VapC20 is a bacterial endonuclease that cleaves 23S ribosomal RNA. The site considered here was a largely helical face of the protein, presenting aliphatic and aromatic side chains among small polar ones.

The target had this sequence: MKAFTDTSAWIALVDANDINHPLASHLWKLLISHGWSIFTTNYVLVETIAILQRRYGMSVVATFLQGLAPVQIGWISQELHTRGLNRFLHEHRRRLSLVDCTSFEFMLHEGIDFAYAFDDHFREFGFQLIREHNIHANTPPSSGGGL

The starting design, a helical minibinder of 94 residues, had this one: EEEEEEEEEEEEEEEEALAKWLKDMKPALAAFVKIVKQLLAEVEEVKSSEDEEDEEEKEEAIESILQQISVIYNFNKSMFGDAFEKMLRLLLKQ

Modelled complex:
Amino acid sequence: MKAFTDTSAWIALVDANDINHPLASHLWKLLISHGWSIFTTNYVLVETIAILQRRYGMSVVATFLQGLAPVQIGWISQELHTRGLNRFLHEHRRRLSLVDCTSFEFMLHEGIDFAYAFDDHFREFGFQLIREHNIHANTPPSSGGGL
Amino acid sequence: EEEEEEEEEEEEEEEEALAKWLKDMKPALAAFVKIVKQLLAEVEEVKSSEDEEDEEEKEEAIESILQQISVIYNFNKSMFGDAFEKMLRLLLKQ
Repeated sequence: MKAFTDTSAWIALVDANDINHPLASHLWKLLISHGWSIFTTNYVLVETIAILQRRYGMSVVATFLQGLAPVQIGWISQELHTRGLNRFLHEHRRRLSLVDCTSFEFMLHEGIDFAYAFDDHFREFGFQLIREHNIHANTPPSSGGGL
Repeated sequence: EEEEEEEEEEEEEEEEALAKWLKDMKPALAAFVKIVKQLLAEVEEVKSSEDEEDEEEKEEAIESILQQISVIYNFNKSMFGDAFEKMLRLLLKQ
């Protein structure tokens, strides 16, 4: 199973002061123990790094980057950028970022249905937010899994 | 019988996924220790600074460094879960 990680989830994981930190940490442990593949994009990383650098500085940024070793980083192509930009301009909403729009286009292109995020835009645009019930429901059938 | 075998197989698969993750993340834990050691050395440099004029600036610099260490520690705890402290102790004894 594949999960796309948004800036809101990276920040919640890194920053213990984030209101979503307890839930983010819990869901992360479940994703890892259930063998989910974790994706993000270079655009999400640019946004996340800028926030972390401003809040805490370069040591926190370096630590965050070290934590990405097993994460699959999608590089936004010119095609995905253009699709994301077109969606961004069409939606014309101050709170919907270009990063969000390119994330949606990346997820569609890669066939990723689940967003690890605390930004409701992902649900609004037809993706499922990672929550405990999604992780358990999408684990391969175990003992008693059949009828 | 069959149900018990399937539960046991599922638990083994979860243990293998977690073990693989922790093995892949071991270099990140080593990097965490190195970064924390560097930050602690910066604290010592601030304390021994010949800048006589502003003890308040020294204190603020130290607090900022300690905040960075706290954030880094909590992030690694989130990433590694309950195994974090055990792995950290083993790494620090090397």

On the target, the site ran from L13, V14 and A16, past S25, W28 and I32, to the stretch between Y56 and P70. The binder lay against it with its first and second helices. All structures were computed, and every effect on binding described here came from calculation rather than experiment. At each step a script mutated the parent sequence, meaning the best design so far, and the variant was compared with that parent.

The first step was I35->L, in the binder's first helix, where the isoleucine only grazed the target's S59, A62 and T63. The predicted outcome for engagement of the target was a loss. The variant could not be placed on the target with confidence, so its contacts were unknown. Leucine keeps the size and hydrophobicity of isoleucine but branches farther from the backbone, which suggested that shape mattered here, either at the interface or between the binder's own helices.

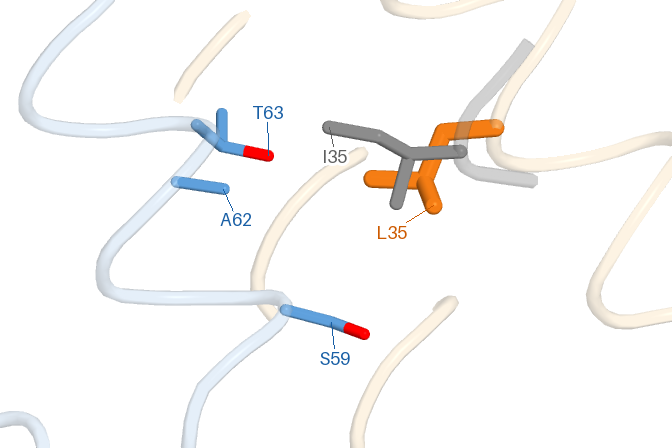
The I35->L mutation beside target residues S59, A62 and T63, with the old side chain in gray, the new one in orange and the target's residues in blue. Dashes in these pictures mark polar contacts in a single prediction; the discussion ignores those that don't recur across predictions.

The next step assessed F75->S in the second helix, where the phenylalanine packed against the target's L13, V14, T63 and F64. The variant was predicted to underperform the parent sequence by a wide margin, and no reliable model of its complex emerged. An aromatic ring suits such a mostly nonpolar patch, and the small, polar serine probably left it uncovered.

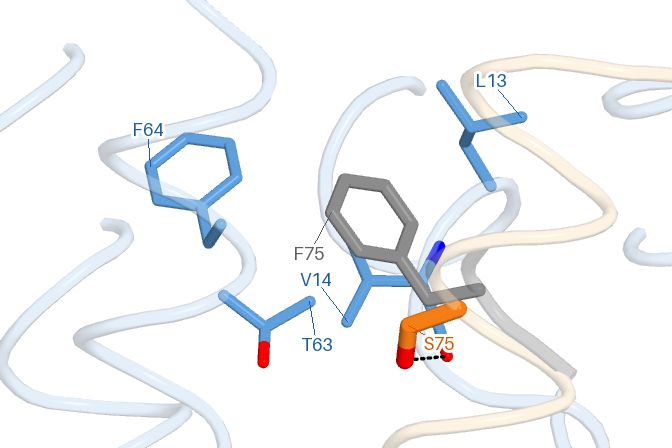
The F75->S mutation with target residues L13, V14, T63 and F64.

Near the binder's amino terminus, E3->S replaced a glutamate that had no lasting contact with the target. It was a neutral change for predicted binding, and the parent was kept. The serine made no stable contact either. The binder's E6 stopped packing against the target's S142, apparently at no cost.

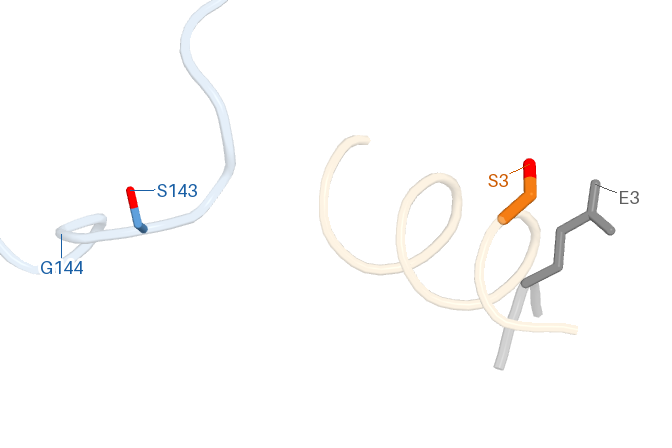
The E3->S mutation with target residues S143 and G144.

E7->K and L39->P were then made together in the first helix. E7 had no regular partner on the target, whereas L39 rested against the target's S59. In the calculation, this variant engaged the target far less strongly than the parent did, and its placement was uncertain. Proline lacks the amide hydrogen that a helix needs and may have distorted the backbone near S59, although the charge reversal at position 7 could not be excluded as a cause.

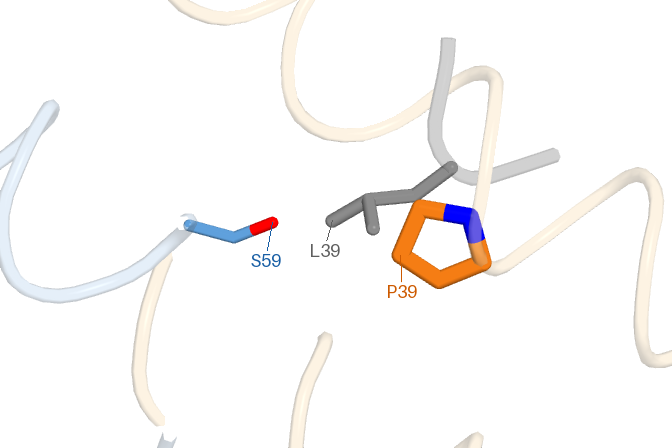
The L39->P mutation with target residue S59.

G81->D altered the loop after the binder's second helix, where the glycine lay just within reach of the target's K29. The computed outcome was a loss of engagement, with no dependable binding geometry. An aspartate might have been expected to pair with the lysine, but glycine adopts backbone angles that are costly for other residues, and the turn may have relied on that freedom.

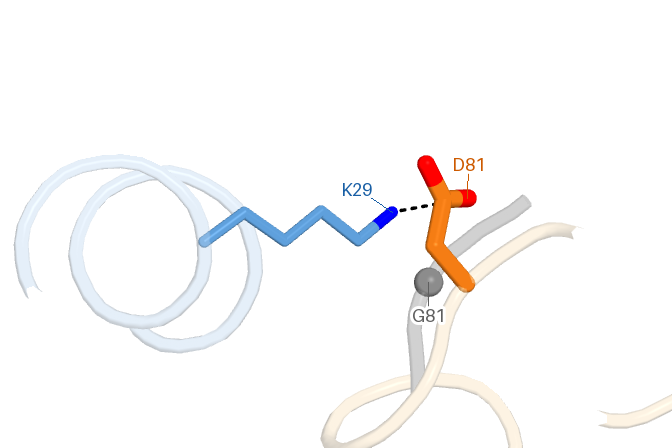
The G81->D mutation with target residue K29.

Another step combined E6->S with M79->N. The binder's E6 lay against S142 and S143 in the target's tail and hydrogen-bonded to the backbone of S143 and G144, while M79, in the second helix, packed on the target's W28 and G67. The variant was predicted to underperform its parent, and its position on the target was unresolved. A flexible, nonpolar methionine fits against a tryptophan ring more readily than a short polar amide does, but this step alone could not apportion the loss.

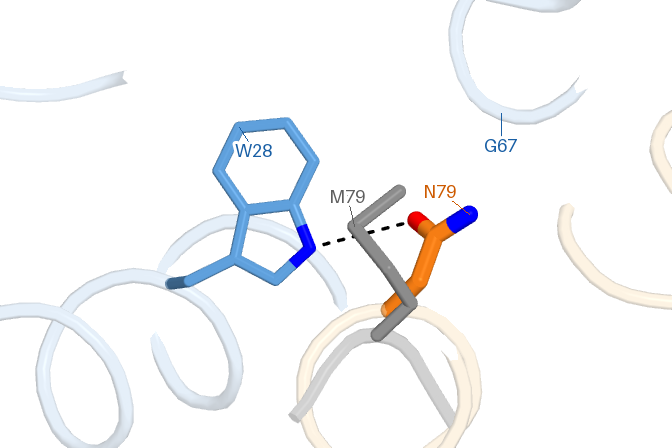
The M79->N mutation with target residues W28 and G67.

E6->N then changed the same tail-binding glutamate by itself. For modelled binding it was a neutral change, and it was not retained. The asparagine held no steady contact with the target, so the hydrogen bonds to the tail appeared dispensable. This made M79->N the likelier cause of the preceding loss, although serine at position 6 was never tested alone.

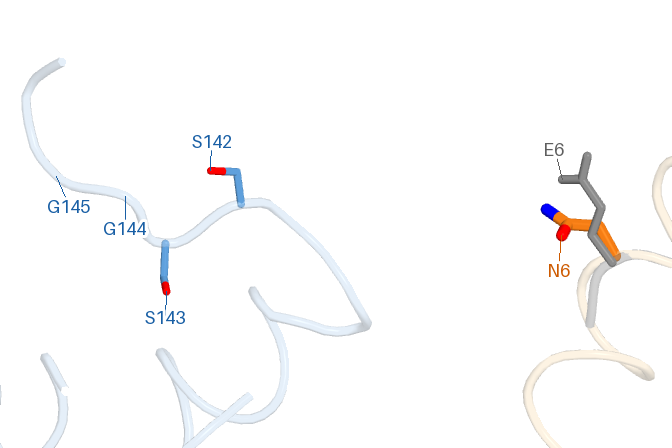
The E6->N mutation with target residues S142, S143, G144 and G145.

Q68->S shortened a glutamine in the second helix that lightly touched the target's Y56, S59 and V60. The variant was expected to engage the target less strongly than the parent, and it yielded no trustworthy model of the complex. Glutamine can lay its methylene groups against a neighbor while offering an amide for hydrogen bonding. Serine, though also polar, may have lacked the reach.

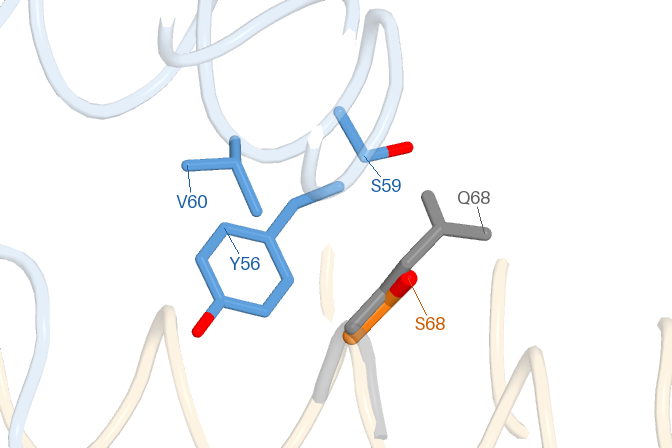
The Q68->S mutation with target residues Y56, S59 and V60.

E3->D returned to the unengaged glutamate near the amino terminus, keeping its charge on a shorter side chain. The predicted outcome was no change, and the parent stood. Like the glutamate and the serine before it, the aspartate found no stable partner, consistent with a position outside the interface.

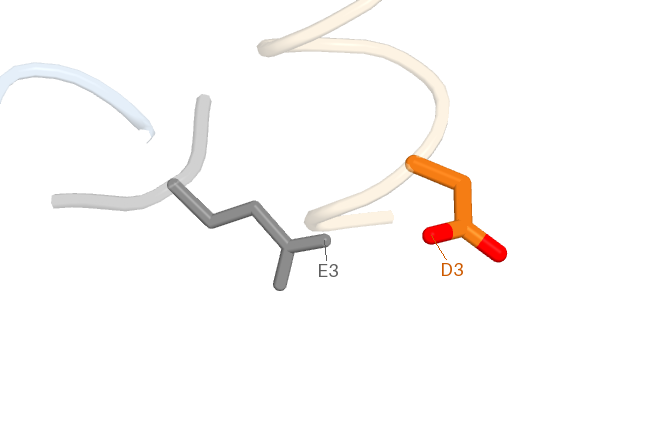
The E3->D mutation, with the old binder laid onto the new pose and no target residue near enough to be drawn.

E3->F was next assessed together with Q68->L, so that both the free glutamate and the glutamine bordering the target's Y56, S59 and V60 became hydrophobic. The variant fell far below the parent in predicted binding and could not be docked with confidence. Since position 3 had tolerated other substitutions and position 68 had not, the leucine, which has no hydrogen-bonding side chain, was the more plausible cause. An exposed phenylalanine might also have contributed.

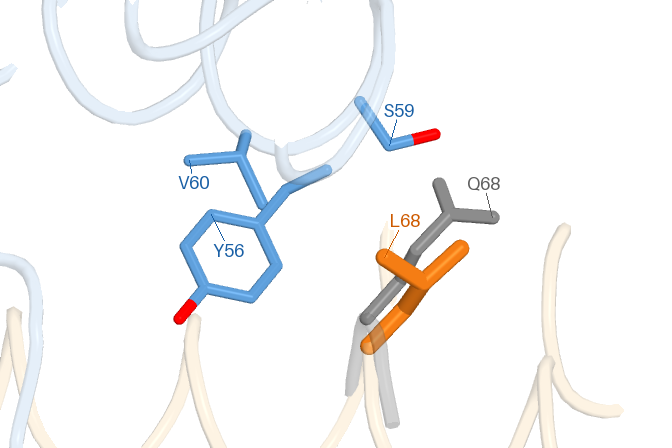
The Q68->L mutation with target residues Y56, S59 and V60.

L18->D put a charge in the first helix, in place of a leucine that brushed the target's I32. It was an improvement for predicted binding, and the variant became the parent sequence. The aspartate itself had no persistent contact with the target. Elsewhere, the binder's Q68 came to pack on Y56, while its M25 left G67 and P70 and its A28 left Q66. The gain may have come from a small shift in how the binder was seated, but the contacts gave no direct explanation.

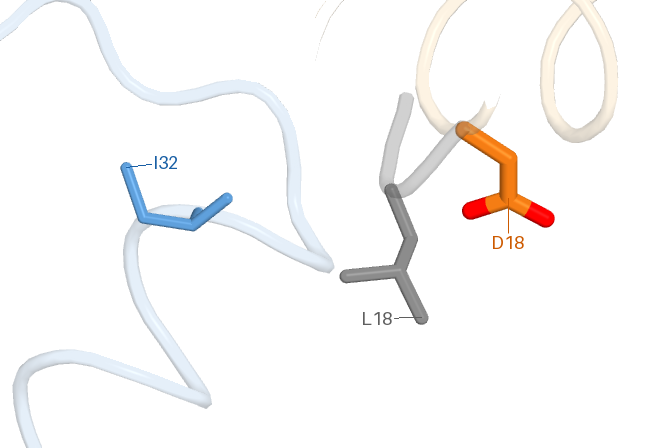
The L18->D mutation with target residue I32.

In this new background, E1->S replaced the binder's first residue, which had no sustained contact with the target. The variant was computed to engage the target about as strongly as its parent and was set aside. The serine also stayed clear of the target, as might be expected at a loose chain end.

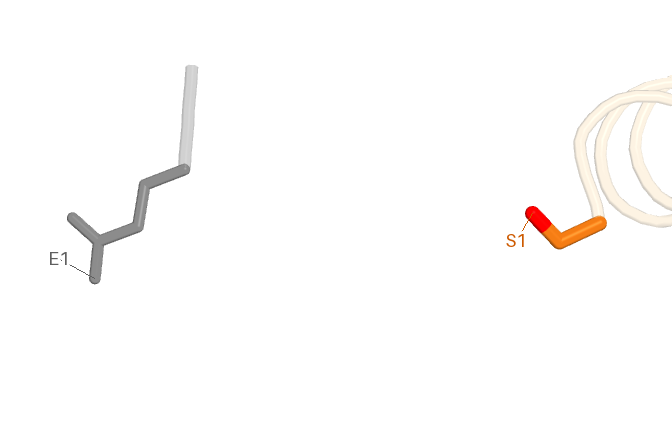
The E1->S mutation, with the old binder laid onto the new pose and no target residue within drawing distance.

A31->F and S78->A were introduced together. A31, in the first helix, packed on the target's Q66, and S78, in the second, by then formed hydrogen bonds with the target's H21 and S25. The predicted outcome was improved engagement, and both mutations were carried forward. F31 spread across A62, T63 and Q66, while A78 lost the bond to H21 but bonded to S25 through its backbone. The ring probably covered surface that alanine could not reach, and alanine at position 78 may have steadied the helix, but neither mutation was tested separately.

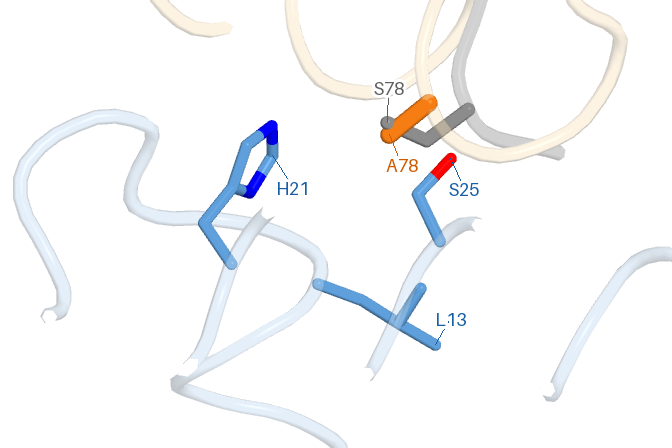
The S78->A mutation with target residues L13, H21 and S25.

W21->R was then assessed in the first helix. In the starting design this tryptophan had packed on the target's W28, I32 and P70, but in the current parent it kept only I32. The variant was predicted to outperform that parent and replaced it. The arginine made only glancing contact with I32, so added packing at this position did not account for the gain. A partly exposed position may simply have suited a flexible, charged side chain better than a large aromatic one.

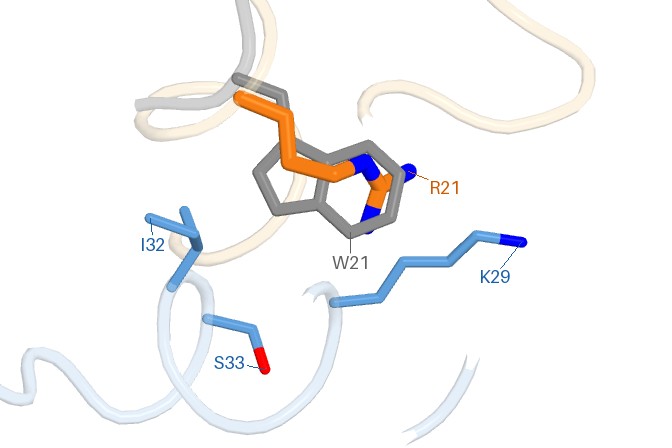
The W21->R mutation with target residues K29, I32 and S33.

R89->A removed a charge from the binder's third helix, at a position with no regular target contact. The change was neutral for computed binding and was not adopted. The alanine likewise stood apart from the target, which presumably explained the indifference.

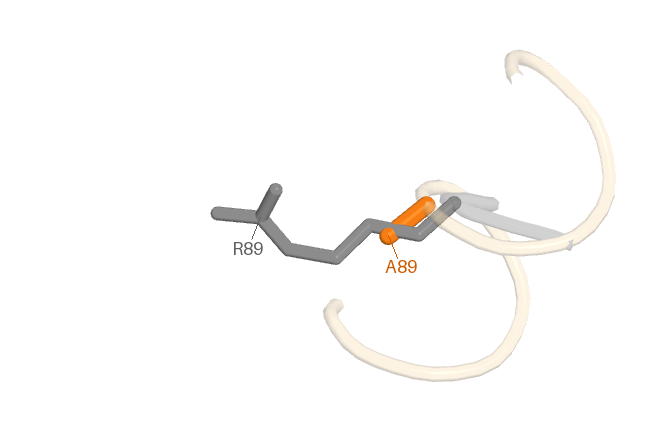
The R89->A mutation, with no target residue close enough to be drawn.

V71->M and I72->Y enlarged adjacent residues of the second helix. The valine packed on the target's Y56 and V60, and the isoleucine on V60 and T63. The variant was predicted to engage the target far less strongly than the parent, and no convincing complex was obtained. The compact, branched side chains had probably fitted closely around V60, leaving little room for longer ones, though the two mutations were not separated.

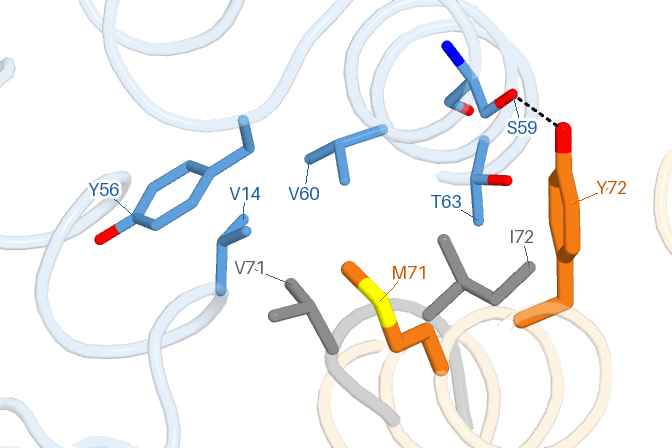
The V71->M and I72->Y mutations with target residues V14, Y56, S59, V60 and T63.

The best design overall carried L18->D, W21->R, A31->F and S78->A. Its predicted binding was far better than that of the starting design, and its interface was modelled with confidence.

Its sequence was: EEEEEEEEEEEEEEEEADAKRLKDMKPALAFFVKIVKQLLAEVEEVKSSEDEEDEEEKEEAIESILQQISVIYNFNKAMFGDAFEKMLRLLLKQ

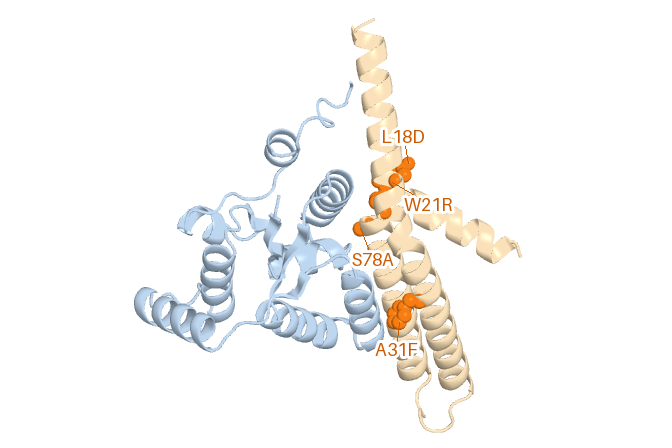
The whole final complex, with the target in pale blue, the binder in pale orange and the side chains that differ from the start as orange spheres.

The predictions favored an interface carried mainly by the binder's second helix. It placed an aromatic F75 on the target's L13, V14, T63 and F64, a nonpolar M79 on W28 and G67, and compact V71 and I72 around V60. Glutamine was preferred at position 68, where in the final model it packed on Y56 and V60 and hydrogen-bonded to S59. The binder's Q67 and N74 bordered this core at Y56 and A16, and a small A78 sat against S25. From the first helix, F31 covered the target's A62, T63 and Q66, L39 met S59, and K20 touched S33.

At the margin near the target's I32, the calculations preferred charged residues to the original hydrophobic ones at binder positions 18 and 21. They were indifferent to the single mutations at positions 1, 3, 6 and 89. They argued against shrinking F75 or Q68, reshaping I35 or replacing the loop glycine G81 with aspartate. On the less direct evidence of paired mutations, they also disfavored proline at position 39, leucine at 68, a short polar residue at 79 and added bulk at 71 and 72.